# Fitting an antibody to a SUKH-3 immunity protein

How does an antibody grip a surface that is both oily and charged? The target is the SUKH-3 immunity protein of a Streptomyces toxin-antitoxin system, or possibly one domain of it. The site's helices and loops mix aromatic and aliphatic side chains with acids and bases, so a binder must cover nonpolar patches without leaving buried polar groups unpaired.

Target sequence: MNYIESEHLAQWISSGRASVAPQEACVKFHDYLIGFPWLPTRLDWRNVDHEVVDVSGMSEPDFVARAMRYRVGAHSHLLALFSPEQPGIICAVSEGFSNLDYIFWRASGVRYFCGVDLSSSGLPLYCYEDFGEFDGLAKVMFRM

Starting antibody variable domains: VH: EVKLVESEGGLVQPGSSMKFSCTASGFTVDDYRMAWVRQVPGKGLEWVANIFNEDDFKDYLDSLKSRFIISRDNAKNILYLQMSSLKSEDTATYYCARRELTGLLSYWGQGTTLTVSS VL: DIVMTQSQKFMSTSVGDRVSVTCKASQNIDKYLAWYQQKPGQSPKALIYSASSRYSGVPDRFTGSGSGTDFTLTINNVQSEDLAYFCQQNYDSYGTFGGGTKLEIK

HC and LC mark the antibody's heavy and light chains, each numbered sequentially rather than by an antibody scheme. The structures are predicted, and the binding outcomes are computed from them, not measured. Each candidate is made from and compared with the best design so far, the incumbent.

## 1. HC R33Y

HC R33Y, in the binding loop CDR-H1, is predicted to be damaging. An aromatic ring replaces a flexible, positively charged side chain. Neither the starting design nor this candidate has a reliable placement on the target, so contacts cannot explain the result. Arginine stays.

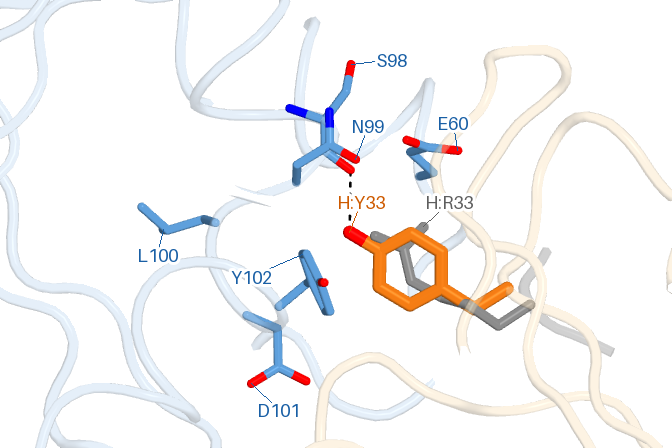
HC R33Y near target S98, D101 and Y102, with the old side chain gray, the new one orange and target residues blue. Dashes in these pictures mark polar contacts in a single prediction; the discussion ignores those that don't recur across predictions.

## 2. HC R33D

Reversing the same charge with HC R33D is expected to hurt. Aspartate is much shorter than arginine, so reach or charge could matter, but the binding geometry remains uncertain. The substitution is dropped.

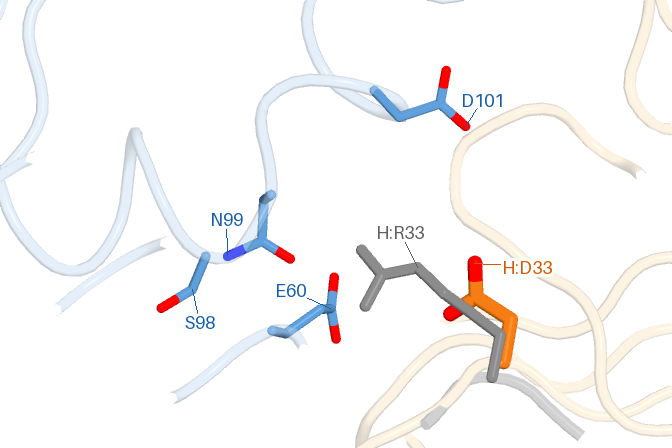
HC R33D with target E60, S98, N99 and D101.

## 3. HC L101A

For HC L101A, in CDR-H3, the predicted effect is negative. Alanine removes most of leucine's nonpolar surface, a plausible cost, although no dependable contacts confirm it. The incumbent keeps leucine.

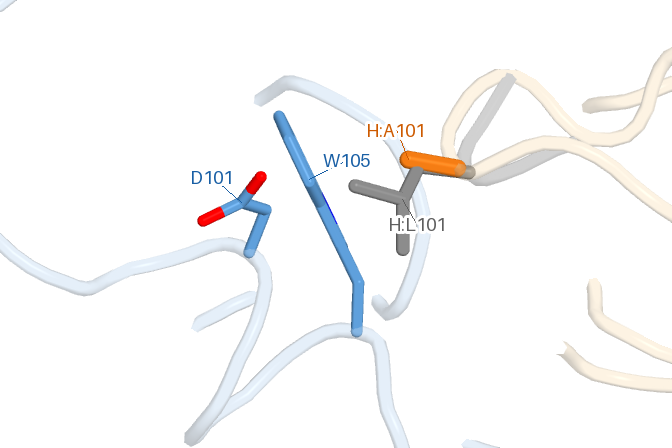
HC L101A beside target D101 and W105, with the old binder overlaid on the new pose.

## 4. HC F57R

HC F57R, in CDR-H2, is predicted to weaken binding. A hydrophobic ring gives way to a charged group that is costly to bury. With neither version docked convincingly, the cause stays open, and phenylalanine remains.

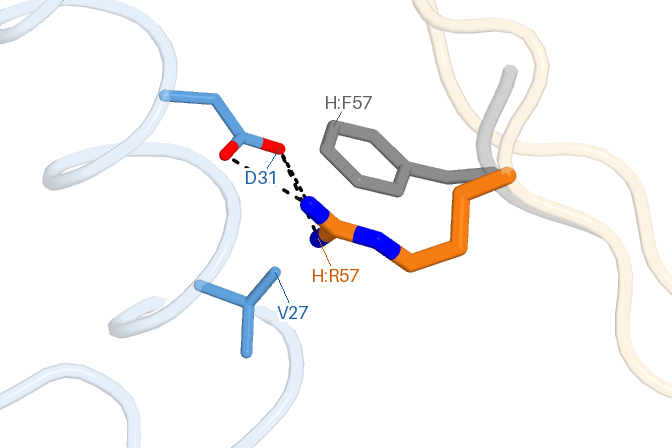
HC F57R with target V27 and D31, the old binder superimposed on the new pose.

## 5. HC F57E

An acid at that position, HC F57E, is also expected to hurt and is discarded. The placement is again unreliable, but losses with both charges suggest that the ring itself is useful.

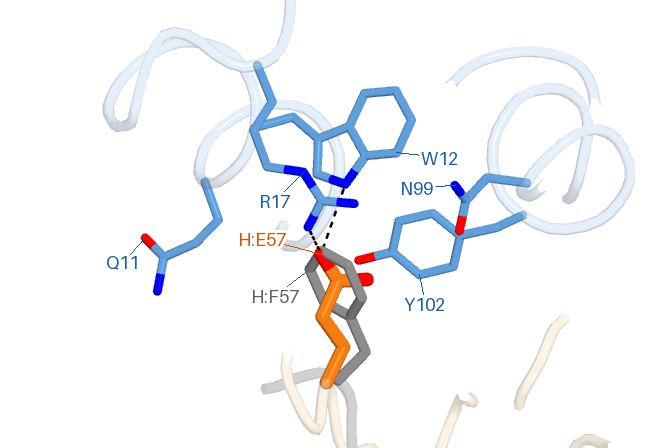
HC F57E among target Q11, W12, R17 and Y102.

## 6. LC D92E

LC D92E, in CDR-L3, is predicted to be tolerated, leaving binding about the same. It keeps the negative charge and adds one methylene group. Neither version offers trustworthy contacts to compare, and the starting design remains the incumbent.

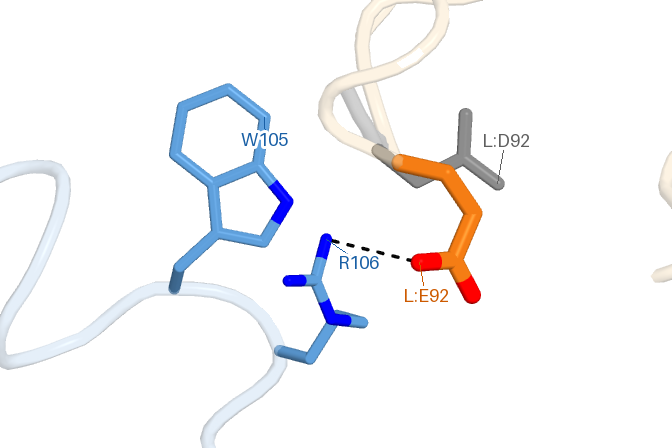
LC D92E with target W105 and R106.

## 7. HC E100I

The predicted effect of HC E100I, in CDR-H3, is negative. Branched, oily isoleucine cannot accept side-chain hydrogen bonds as glutamate can, though the complex is too uncertain to identify a lost partner. Glutamate is retained.

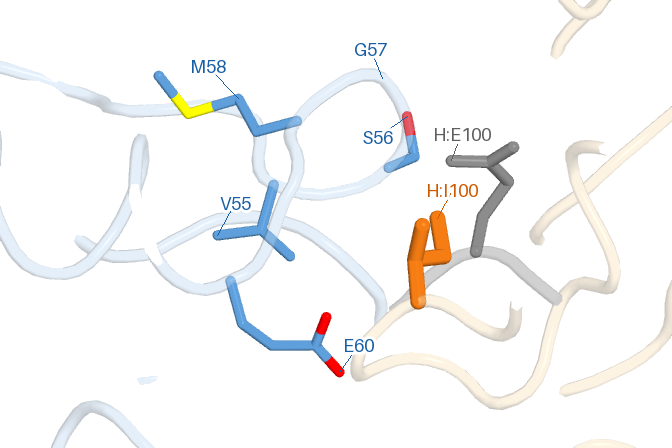
HC E100I alongside target V55, S56, G57 and M58.

## 8. HC D31Q

In CDR-H1, HC D31Q is predicted to be damaging. A short acid becomes a longer, neutral amide. Without a settled pose, the effects of length and charge cannot be traced, and aspartate stays.

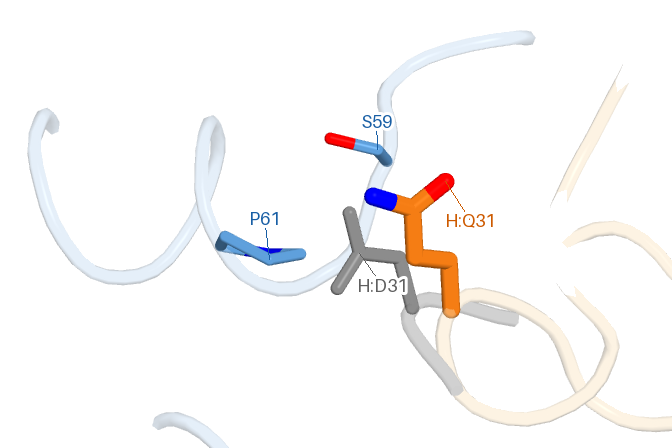
HC D31Q with target S59 and P61.

## 9. HC R33H

HC R33H is predicted to weaken binding and is set aside. There are still no reliable contacts to read. However, tyrosine, aspartate and mostly neutral histidine all fall short of arginine, suggesting that this position favors a positive charge on a long side chain.

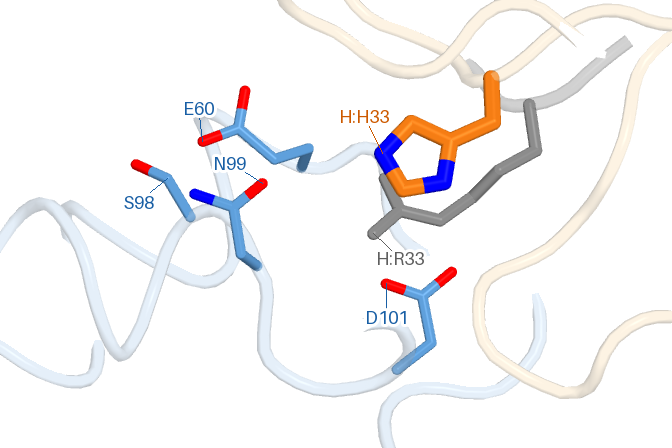
HC R33H near target E60, S98, N99 and D101.

## 10. HC Y32W

HC Y32W, in CDR-H1, is predicted to strengthen binding greatly. With tyrosine, the antibody has no dependable placement. With tryptophan, a defined interface appears, and the new ring rests against target M58 and S59.

The larger indole probably covers this target loop more fully, giving methionine a broad nonpolar partner and helping to anchor the antibody. This candidate becomes the incumbent.

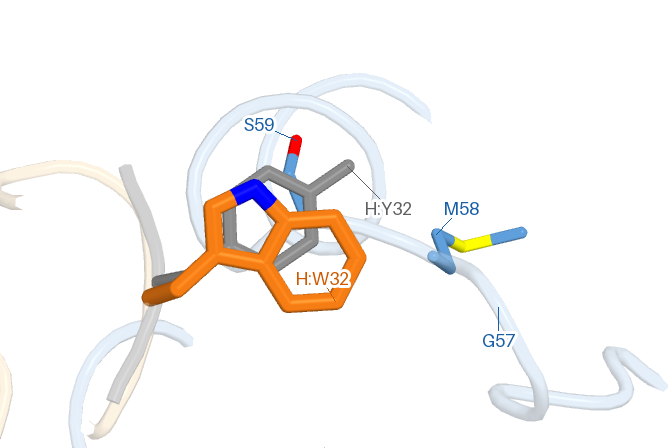
HC Y32W with target G57, M58 and S59.

## 11. HC G103R

Adding HC G103R, in CDR-H3, is expected to help. Glycine makes no consistent contact with the target, whereas arginine lies against target W105. Its long chain and flat, positive tip are well suited to an aromatic face, which may explain the gain.

Other contacts shift too. HC N53 and HC L101 now meet target E60, and LC Y91 meets target R106, while HC D59 loses its hydrogen bond and packing with target H8. The benefit may therefore be partly indirect. The substitution is carried forward with HC Y32W.

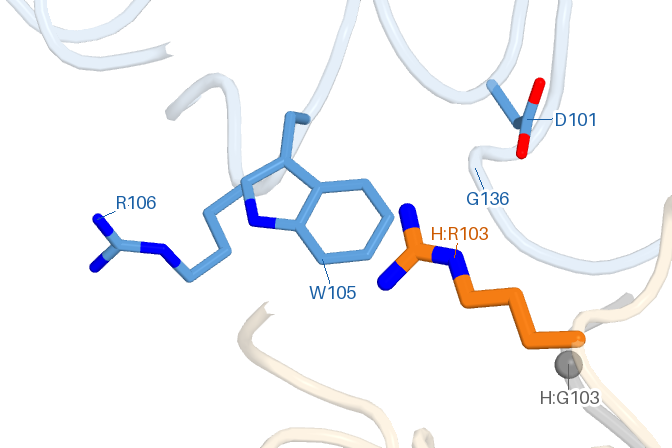
HC G103R among target D101, W105, R106 and G136.

## 12. LC Y91F

LC Y91F, in CDR-L3, is predicted to be advantageous. Tyrosine presses against target R106, but phenylalanine, lacking the hydroxyl, only grazes it. HC N53 also stops packing against target E60.

These reduced contacts do not explain the improvement. One possibility is that the hydroxyl sits where it is poorly satisfied. Phenylalanine joins the incumbent.

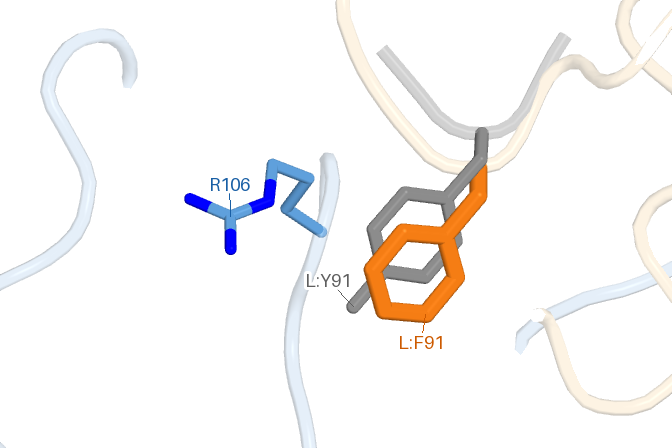
LC Y91F beside target R106.

## 13. HC F57E

On this updated background, HC F57E is predicted to weaken binding. Phenylalanine nestles against target Q11, W12 and Y102. Glutamate gives up that packing for a salt bridge to target R17, while HC N53 regains its packing against target E60.

The ion pair apparently cannot repay the loss of a ring in an aromatic patch, a reading that also fits the earlier arginine and glutamate results. The incumbent is unchanged.

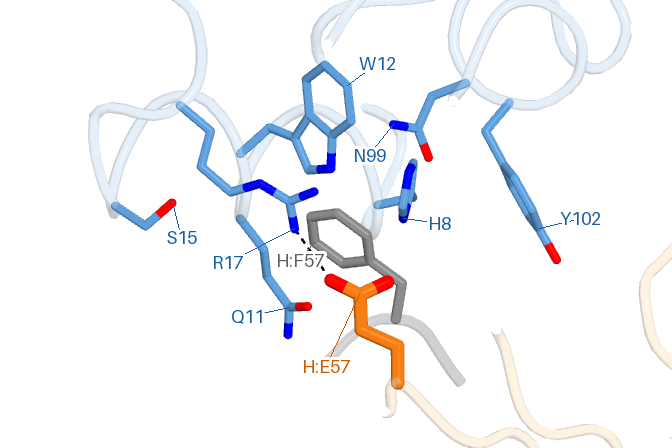
HC F57E with target H8, Q11, W12, R17 and Y102.

## 14. LC Y49G

LC Y49G, a framework substitution, is expected to hurt. Tyrosine both hydrogen-bonds to target S56 and packs against it, while glycine holds no lasting contact. HC F57 also loses its packing with target Y102.

Removing the side chain likely costs a direct interaction and may loosen the fit farther away. Tyrosine stays.

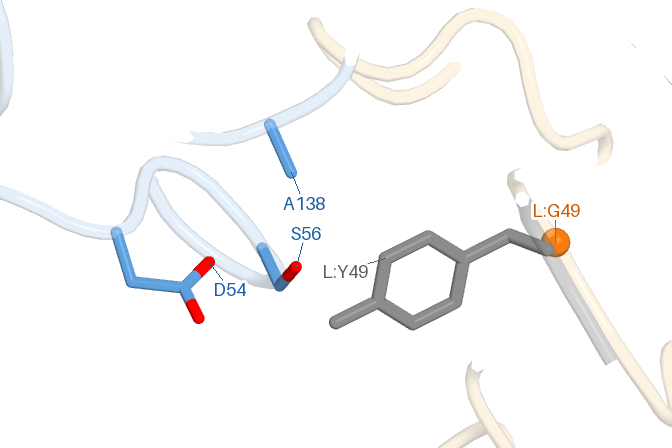
LC Y49G near target D54, S56 and A138.

## The resulting design

Candidate 12 is the best overall, combining HC Y32W, HC G103R and LC Y91F. It is predicted to bind far better than the starting antibody, and its interface is modelled with confidence.

Final sequences: VH: EVKLVESEGGLVQPGSSMKFSCTASGFTVDDWRMAWVRQVPGKGLEWVANIFNEDDFKDYLDSLKSRFIISRDNAKNILYLQMSSLKSEDTATYYCARRELTRLLSYWGQGTTLTVSS VL: DIVMTQSQKFMSTSVGDRVSVTCKASQNIDKYLAWYQQKPGQSPKALIYSASSRYSGVPDRFTGSGSGTDFTLTINNVQSEDLAYFCQQNFDSYGTFGGGTKLEIK

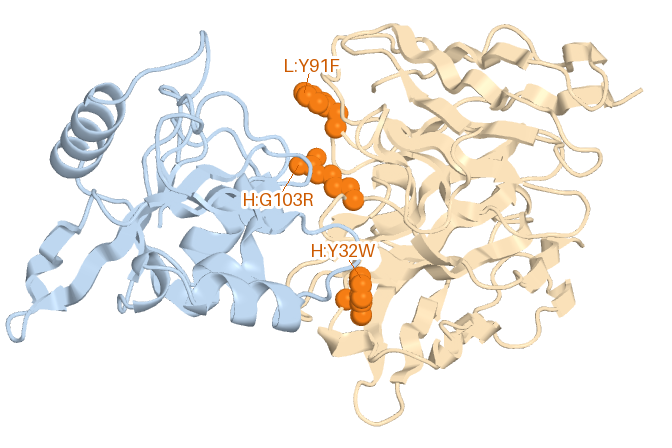
The whole final complex, with the target pale blue, the binder pale orange and side chains that differ from the start as orange spheres.

## What this target wants from a binder

The predictions favor large side chains laid against the target's nonpolar surfaces. Tryptophan at HC 32, the source of the largest gain, covers target G57, M58 and S59. Phenylalanine at HC 57 fits against target Q11, W12 and Y102, with HC F52 also meeting that tyrosine. In CDR-H3, leucine at HC 101 contacts target V55, F63 and D101, and arginine at HC 103 reaches target W105.

They also favor well-placed polar groups. In the final model, HC R33 forms a salt bridge with target D101 and a hydrogen bond to the backbone of target S98. HC E100 hydrogen-bonds to the backbone of target G57, while HC D31 touches target P61 and pairs backbone to backbone with target E60. These contacts may explain why the original residues are preferred, although their replacements were tested only while the pose was uncertain.

On the light chain, the predictions favor tyrosine at LC 49, against target S56, and phenylalanine over tyrosine at LC 91. LC K31, Y32 and S50 gather around target L137, but are untested.

The changes to avoid, by these predictions, are placing a charge at HC 57, removing the positive charge at HC 33, swapping the acids at HC 31 and HC 100 for glutamine and isoleucine respectively, and stripping bulk from HC 101 or LC 49.